# Remodeling a helical minibinder against a hemerythrin domain-containing protein

The target is a hemerythrin domain-containing protein from Persicobacter, or perhaps one domain of it. Hemerythrin-like domains are typically helical bundles that hold a metal center.

Target sequence: MPQKPSNPPLKRHPNLVPLSHDHHDSLVFALRIKKYITKVDHKIMQQYILHHWESVMKNHFKEEEGCFLSVVDPQHELIVHFTEDHKAIREYIRQLGTDSPDFEKIARAFSEKLNQHIRFEERQLFPFLQEHLSDQQLEAIGHALSHKTNGCDNFPNPFWKK

The binder is a 72-residue minibinder built from three helices. Helices 1 and 3 supply nearly all of the starting contacts.

Starting binder sequence: QKKKKKKDIEDAYKKLEMVKEILEELDEEAKSEYEELLEEVEEEFTAAMNSGNFDEAEQMLIYFMLQIMDLQ

Structure prediction before any mutation:
Amino acid sequence: MPQKPSNPPLKRHPNLVPLSHDHHDSLVFALRIKKYITKVDHKIMQQYILHHWESVMKNHFKEEEGCFLSVVDPQHELIVHFTEDHKAIREYIRQLGTDSPDFEKIARAFSEKLNQHIRFEERQLFPFLQEHLSDQQLEAIGHALSHKTNGCDNFPNPFWKK
Amino acid sequence: QKKKKKKDIEDAYKKLEMVKEILEELDEEAKSEYEELLEEVEEEFTAAMNSGNFDEAEQMLIYFMLQIMDLQ
Repeated sequence: MPQKPSNPPLKRHPNLVPLSHDHHDSLVFALRIKKYITKVDHKIMQQYILHHWESVMKNHFKEEEGCFLSVVDPQHELIVHFTEDHKAIREYIRQLGTDSPDFEKIARAFSEKLNQHIRFEERQLFPFLQEHLSDQQLEAIGHALSHKTNGCDNFPNPFWKK
Repeated sequence: QKKKKKKDIEDAYKKLEMVKEILEELDEEAKSEYEELLEEVEEEFTAAMNSGNFDEAEQMLIYFMLQIMDLQ
């Protein structure tokens, strides 16, 4: 029996909203990896993963790192967790860019790690930032975030449709 | 200003469509248990959109996705 949701909706500071927009798309992306890894050609799945990395996640990670490390002690436990997650995810991307006989296993682990990371940011890191950063620091983050995408996945082979 | 607002509205409803697609892809047991939550989320989403609170509307969709992913 599924448990009732235990987490209330979180109010998101307007200057963090662009990051949450990316998280929506990446949660959908992570779910699709898990759902379709056994149903589509691994080469197509590889193309999908690398496309989403290049068009959404790569810039998203760079923006977060640039913003957060400038306003929070890099040794704070939440920032260490954040940094280690980004490192692990980049390593998964490197592995998934190769022709590995373990592609399915790696893709599943990547999807799970990405899901855990986004949940960590939305439920732990972002609330901490909103509570502890000054208005000026949050303003600086808002100015530093310059999203060039519309936050939609535009992969040309939408295998999840039809 | 008007162009940006129109794009924000379009993006928000596009994300609502994606969320509905995801619900339909869940197995039947999970789908039935989240249909009521989606109805509540969509009601709050629509109210926020009607009030011009686009950030709040999209946050409701992220909330729903987080609930789905808690079980995955």

The site combines three kinds of surface. Target helix residues L27, V28, A30, L31 and I118 offer greasy contacts. Around them lie the histidines H21 and H24 and a basic group that includes R32, K34, K35, R119 and R123, with E122 as an acidic neighbor. The target's N-terminal loop adds prolines, among them P5 and P8, along with K11 and R12.

In the starting model, binder residues M18 and I22 on helix 1 and M65, L66 and M69 on helix 3 cover the greasy strip. Binder K15 reaches the target's H21, and binder D70 pairs with R119 and R123. Everything said here about structure or binding comes from computed predictions, not from measurements.

## E58S

E58 sits on binder helix 3, where it hydrogen-bonded to the target's H21 and packed against it. This candidate replaced it with serine, a smaller, uncharged residue. As a result of E58S, predicted affinity toward the target was gained, and the edit was carried forward. S58 made almost no contact with H21, so the contacts alone do not explain the gain. One possibility is that holding a charged side chain at this spot cost more than its contacts returned.

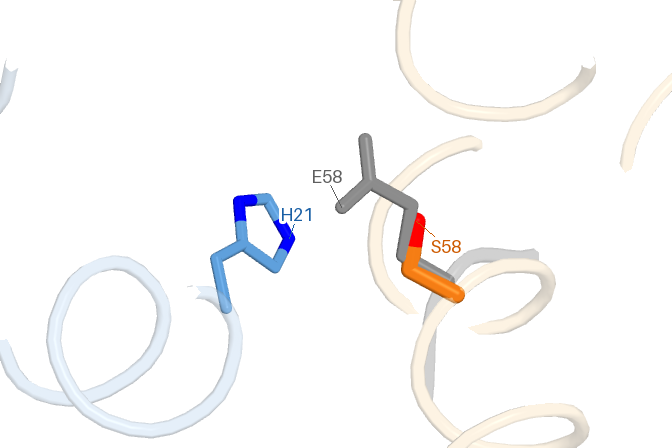
Close-up of E58S near the target's H21, with the old side chain in gray, the new one in orange and the target's residues in blue. Dashes in these pictures mark polar contacts in a single prediction; only those that persist from model to model count as bonds in the text.

## Q59T

Next along helix 3, binder Q59 packed on the target's R12. The edit put in threonine, which is shorter and has no amide. Q59T and its consequence for complex formation with the target: a predicted loss, so Q59 stayed. T59 all but lost touch with R12, while the neighboring I62 picked up packing on E122. The likely reason is reach, since threonine is too short to replace what glutamine did here.

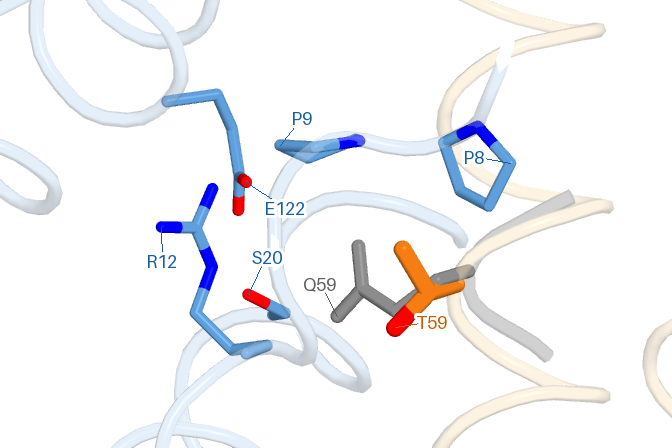
Close-up of Q59T, with the target's P8, P9, R12, S20 and E122.

## M65Y

M65, near the middle of the helix 3 contact surface, packed on the target's L27 and V28. This candidate swapped the flexible methionine for tyrosine, which is bulkier and aromatic. Looking at M65Y, the computed binding verdict was unfavorable, and the running best was unchanged. Y65 actually touched more of the target, adding H24 and L31. Elsewhere, though, K15 lost its hydrogen bond to the backbone of H21, V19 its packing on H24, and E21 its salt bridge with R32. The bulkier ring may have fitted only at the expense of its neighbors.

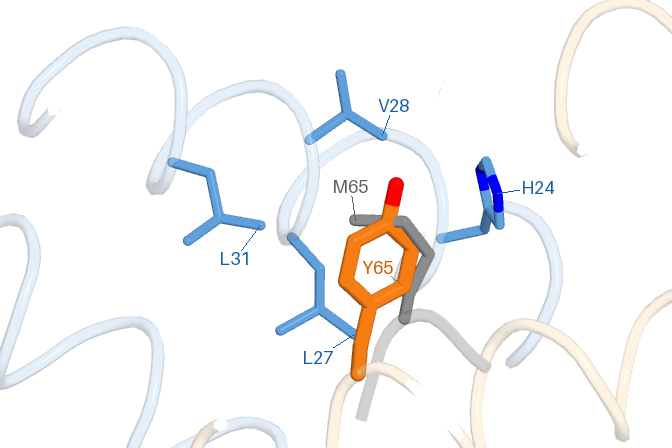
Close-up of M65Y, with the target's H24, L27, V28 and L31.

## Y63W

Binder Y63 packed on the prolines P5, P8 and P9 of the target's N-terminal loop. The edit exchanged one aromatic residue for a larger one. As a result of Y63W, predicted affinity was neither gained nor lost, and Y63 was kept. W63 held on to P5 and P9, gave up P8 and hydrogen-bonded to the backbone of N7. Aromatic rings generally pack well on proline, which may be why the exchange came out even.

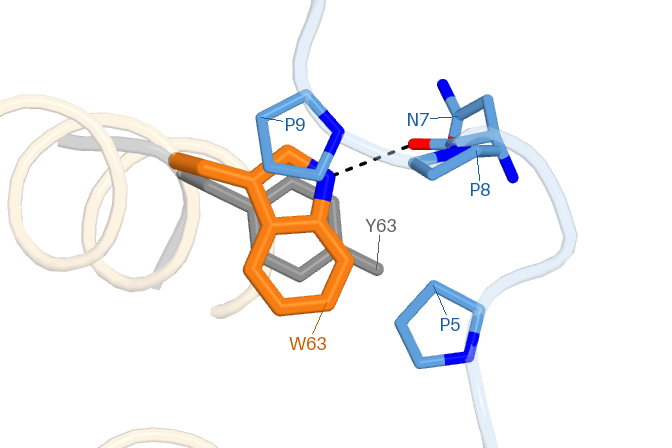
Close-up of Y63W, with the target's P5, N7, P8 and P9.

## E33L/L71D

Two edits came together: E33L on helix 2 and L71D near the end of helix 3. Neither original residue had a steady contact with the target. E33L/L71D and its consequence for complex formation: no predicted difference, and neither edit was adopted. The new residues made no steady contact either. K15 lost its links to H21 and D25, and V19 its packing on H24, while M65 gained packing on H24. The pair was tested only as a unit, so opposing effects cannot be ruled out.

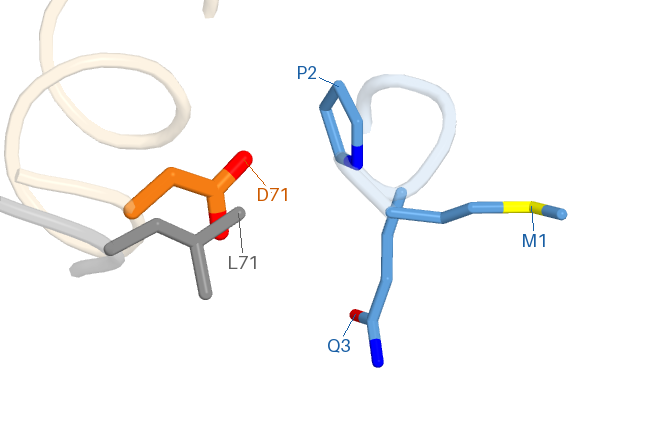
Close-up of L71D, with the target's M1, P2 and Q3.

## E33D

Here E33 was changed alone, to aspartate, which keeps the negative charge on a shorter side chain. E33 had no steady contact to lose. Looking at E33D, the predicted binding verdict was neutral, and E33 remained. D33 and the binder's L71 both came to pack on the target's P2. These contacts sit at the rim of the interface, which probably limits their worth.

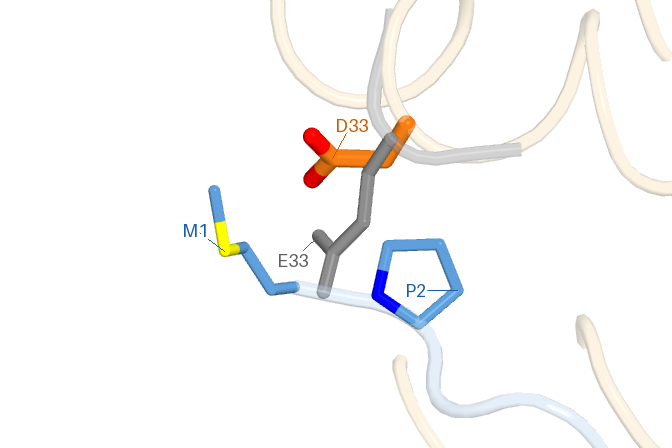
Close-up of E33D, with the target's M1 and P2.

## M69N

M69, toward the end of helix 3, packed on the target's A30, L31 and N115. The edit replaced a long greasy side chain with a short polar one. As a result of M69N, affinity toward the target was predicted to be gained, and N69 joined the running best. The new residue packed on N115 only, and binder D27 formed a salt bridge with the target's K35. Fewer greasy contacts came with a better prediction, perhaps because a polar amide suits the polar N115 beside it.

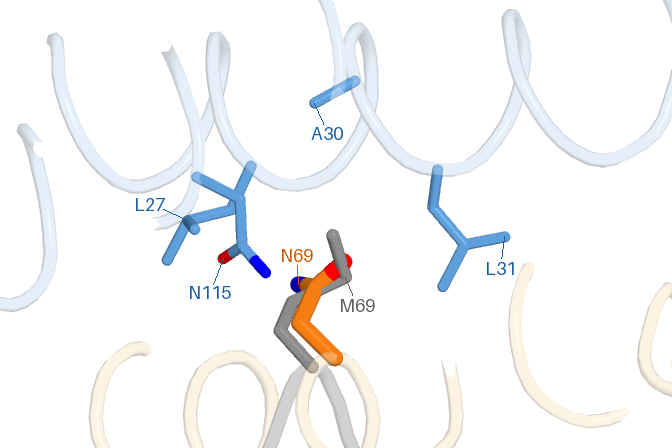
Close-up of M69N, with the target's L27, A30, L31 and N115.

## K14Q

K14 on helix 1 lay at the margin, with only a faint contact to the target's N150. Glutamine removed its positive charge. K14Q and its consequence for complex formation with the target: no difference in the prediction, so K14 stayed. Q14 had no steady contact, and the one gain was elsewhere, with Q67 packing on P5. A residue that contributes so little can probably change without much effect.

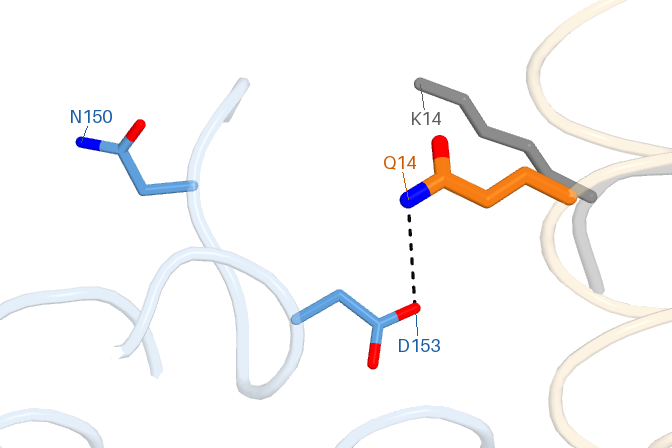
Close-up of K14Q, with the target's N150 and D153.

## M65Y with N69 in place

The tyrosine edit came up again, now on a running best carrying S58 and N69. M65 still packed on the target's L27 and V28. Looking at M65Y in this setting, the modelled binding verdict was unfavorable, and M65 was retained. Y65 again reached H24, L27, V28 and L31, and N69 gained a hydrogen bond to N115. K15 again lost its bond to the backbone of H21 and V19 its packing on H24, while E25 came away from W160. The same inference holds: the ring's bulk seems to disturb the surrounding fit.

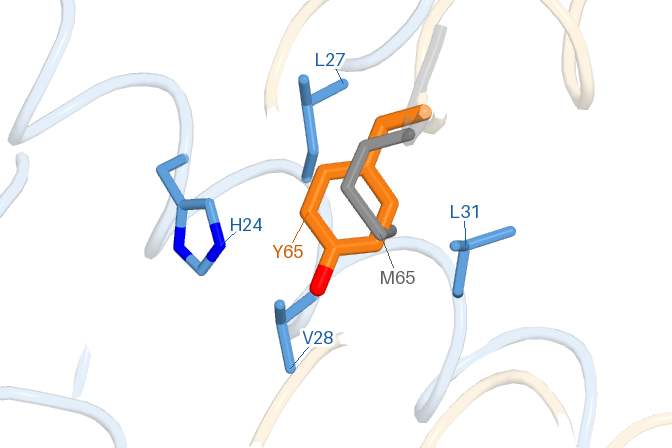
Close-up of M65Y in the N69 background, with the target's H24, L27, V28 and L31.

## L66Y

Binder L66 packed on the target's L27 and R119. Tyrosine is larger and brings a polar hydroxyl to this greasy position. As a result of L66Y, predicted affinity toward the target was lost by a large margin, and L66 was kept. Y66 still packed on L27 but exchanged R119 for E122. That modest shift hardly accounts for so large a drop, though the added size and polarity may suit the spot poorly.

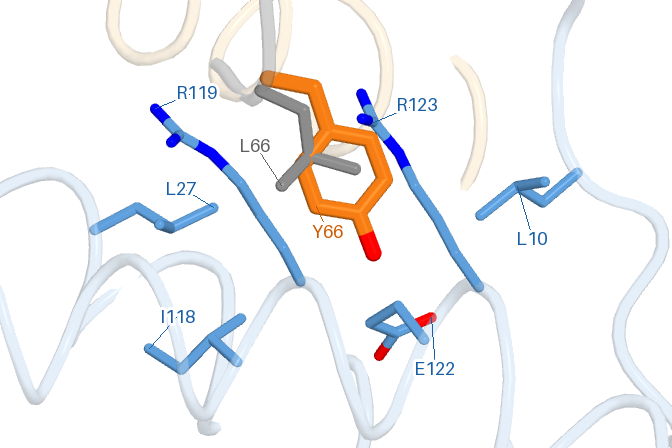
Close-up of L66Y, with the target's L10, L27, I118, R119, E122 and R123.

## I62V/Y63F

This candidate made two small trims on helix 3. I62 packed on the target's S20, H24 and E122, and Y63 on P5 and P9. Valine is slightly smaller than isoleucine, and phenylalanine is tyrosine without the hydroxyl. I62V/Y63F and its consequence for complex formation: a predicted gain, and both edits were carried forward. V62 kept H24 and E122, F63 moved to P8, E122 and R123, and L66 added packing on I118. Both edits preserve greasy character, which may help, but the credit cannot be divided between them.

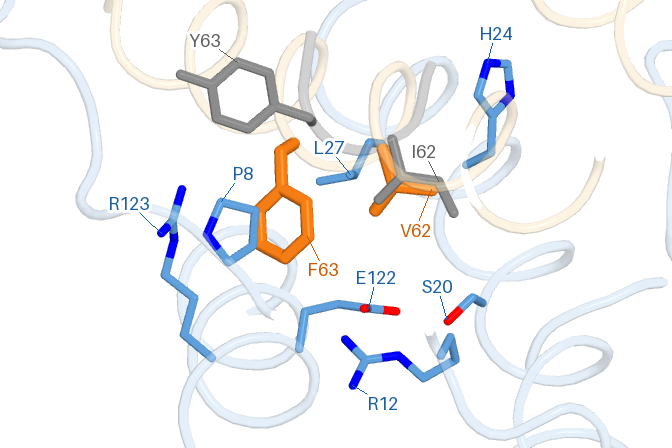
Close-up of I62V/Y63F, with the target's P8, R12, S20, H24, L27, E122 and R123.

## E43K

E43 on helix 2 had no steady contact with the target. Lysine reversed its charge. Looking at E43K, the computed binding verdict was neutral, and E43 remained. K43 touched nothing steadily either, and distance from the target is the simplest explanation.

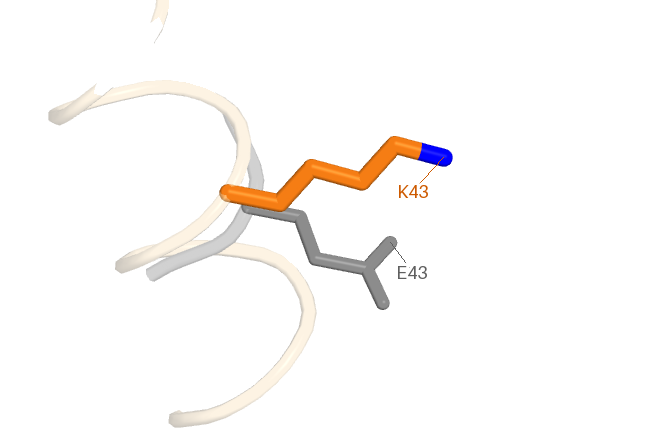
Close-up of E43K, where no target residue is close enough to be drawn.

## M65Y beside V62 and F63

Tyrosine at position 65 was tried once more, now next to the trimmed V62 and the new F63. M65 packed, as before, on the target's L27 and V28. As a result of M65Y, affinity was predicted to be lost, this time heavily, and M65 stayed. Y65 made its familiar wider set of contacts, and Q67 gained a hydrogen bond to N7. In exchange, E25 lost Y36 and W160, and L66 lost L27. Once again, the extra bulk appears to cost more nearby than it earns.

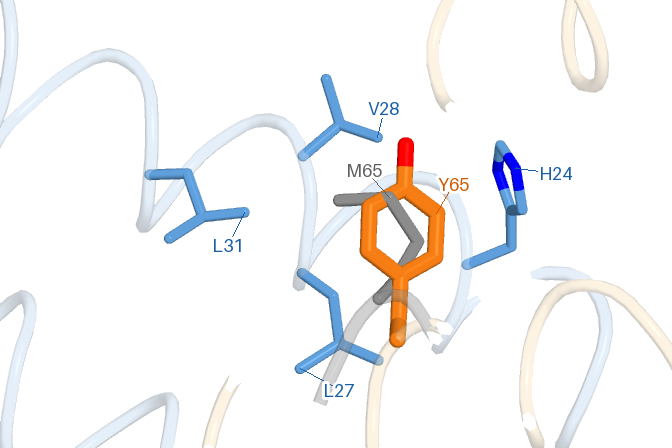
Close-up of M65Y in the V62 and F63 background, with the target's H24, L27, V28 and L31.

## M65Y/L66F

Two adjacent residues became aromatic together. M65 packed on the target's L27 and V28, while L66 packed on L27, I118, R119 and E122, with its backbone hydrogen-bonded to R119. M65Y/L66F and its consequence for complex formation with the target: a large predicted loss, so neither edit was kept. The model did not place the complex reliably, leaving no trustworthy new contacts to read. Two larger rings side by side may be too much for this surface, but L66F was never tested alone.

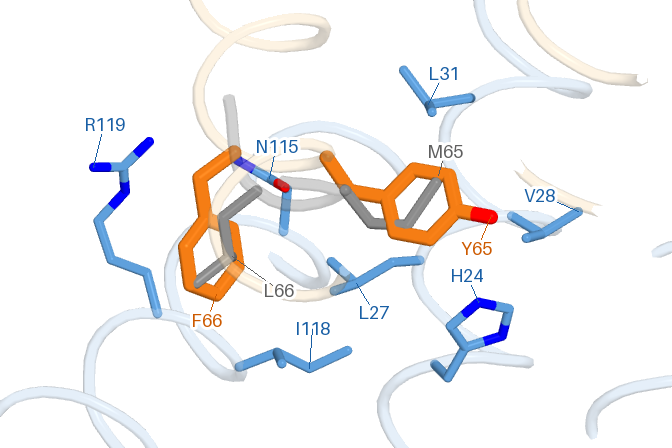
Close-up of M65Y/L66F, with the target's H24, L27, V28, L31, N115, I118 and R119.

## D55F

D55, early in helix 3, packed on the target's V17. Phenylalanine replaced its small charged side chain with a large greasy one. Looking at D55F, the predicted binding verdict was unfavorable, and D55 was retained. F55 kept V17 and added P14, and D11 gained a hydrogen bond to N150. The contacts improved on paper, so they do not explain the loss.

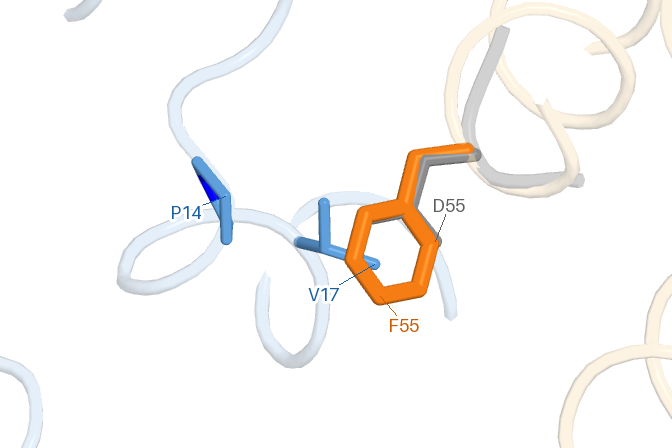
Close-up of D55F, with the target's P14 and V17.

## V62G

V62, one of the two trims already carried forward, packed on the target's H24 and E122. Glycine removed its side chain entirely. As a result of V62G, predicted affinity was lost by a wide margin, and V62 stayed. G62 barely met H24, and the whole binder shifted in its predicted position. K15 gained side-chain hydrogen bonds to H21 and H24 but lost its salt bridge with D25. Glycine offers no greasy surface and loosens helices, either of which could contribute.

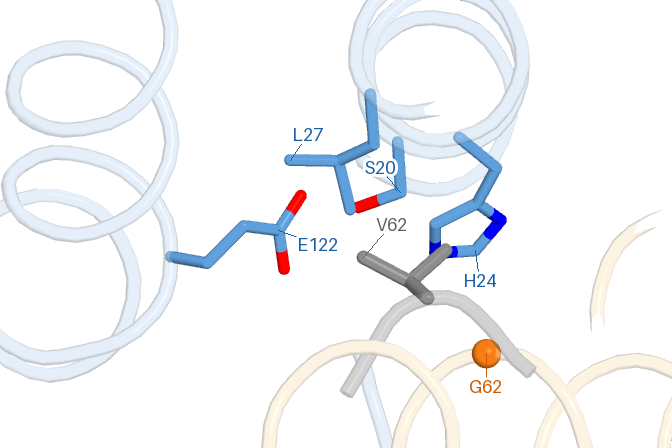
Close-up of V62G, with the target's S20, H24, L27 and E122.

## Q72E

Q72, the binder's last residue, lay close to the target's K34 with little real contact. Glutamate added a negative charge. Q72E and its consequence for complex formation: no predicted difference, and Q72 was kept. E72 packed on L31, and its backbone hydrogen-bonded to K34. D55 and S58 gained contacts with H21, but Q59 and V62 lost theirs with E122, and L66 lost I118. These gains and losses may simply have offset one another.

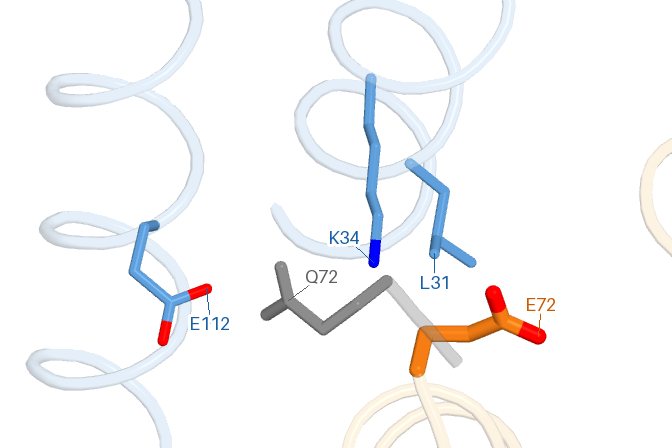
Close-up of Q72E, with the target's L31, K34 and E112.

## D55W

Position 55 was edited again, this time to tryptophan, with D55 still packing on the target's V17. Looking at D55W, the modelled verdict on binding was unfavorable, and the running best stood. W55 packed on V17 just as aspartate had, so the contacts again leave the loss unexplained. What F and W share is the loss of a negative charge and the arrival of a bulky ring.

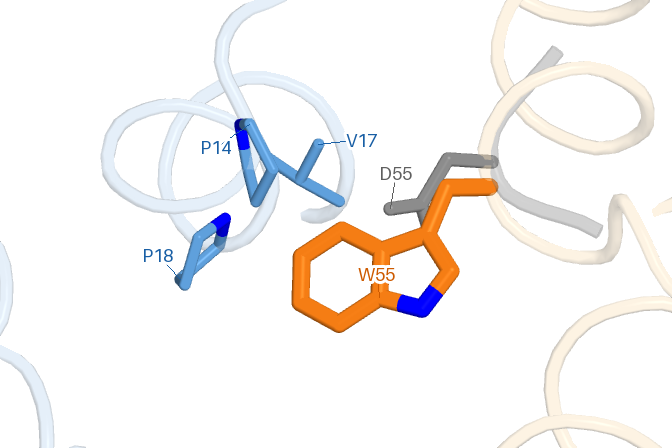
Close-up of D55W, with the target's P14, V17 and P18.

## The best design

The overall best is the candidate that carried E58S, M69N and I62V/Y63F together. It was predicted to be far better than the starting design, with a confidently modelled interface.

Final binder sequence: QKKKKKKDIEDAYKKLEMVKEILEELDEEAKSEYEELLEEVEEEFTAAMNSGNFDEASQMLVFFMLQINDLQ

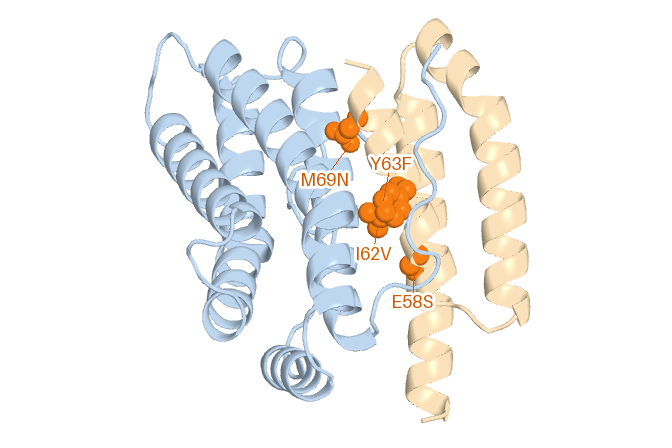
The whole final complex, with the target in pale blue, the binder in pale orange, and the side chains that differ from the start as orange spheres.

## What this target wants from a binder

The predictions favor a greasy core on helix 3 that is fitted rather than simply enlarged. Position 65 favors methionine over tyrosine, which lost in all three backgrounds despite touching more of the target. Position 66 favors leucine: tyrosine cost a great deal, and phenylalanine failed in company with M65Y, so its own effect is unknown. Position 62 needs a branched greasy side chain such as valine, not glycine. Position 63 suits an aromatic residue facing the target's proline loop. Phenylalanine there arrived together with I62V, so its share of that gain is uncertain.

Polar positions matter too. The predictions favor glutamine at 59, which in the final model reaches R12, S20 and E122, and asparagine at 69, near the target's N115. Serine was preferred to glutamate at 58, even though a contact with H21 was lost. Aspartate at 55 was preferred to either large aromatic residue.

Around this core, the final model shows K15 at H21, H24 and D25, M18 and I22 on the greasy strip, and acidic E25, D27 and D70 facing basic R32, K35 and R119. None of these was edited, so their importance is inferred from contacts alone. Positions 14, 33, 43 and 72 tolerated the single changes tried and look like poor places to seek large gains. The main thing to avoid is judging an edit by how many contacts it adds, because bulky aromatic residues at 55 and 65 kept or widened their contacts and were still predicted to bind less well.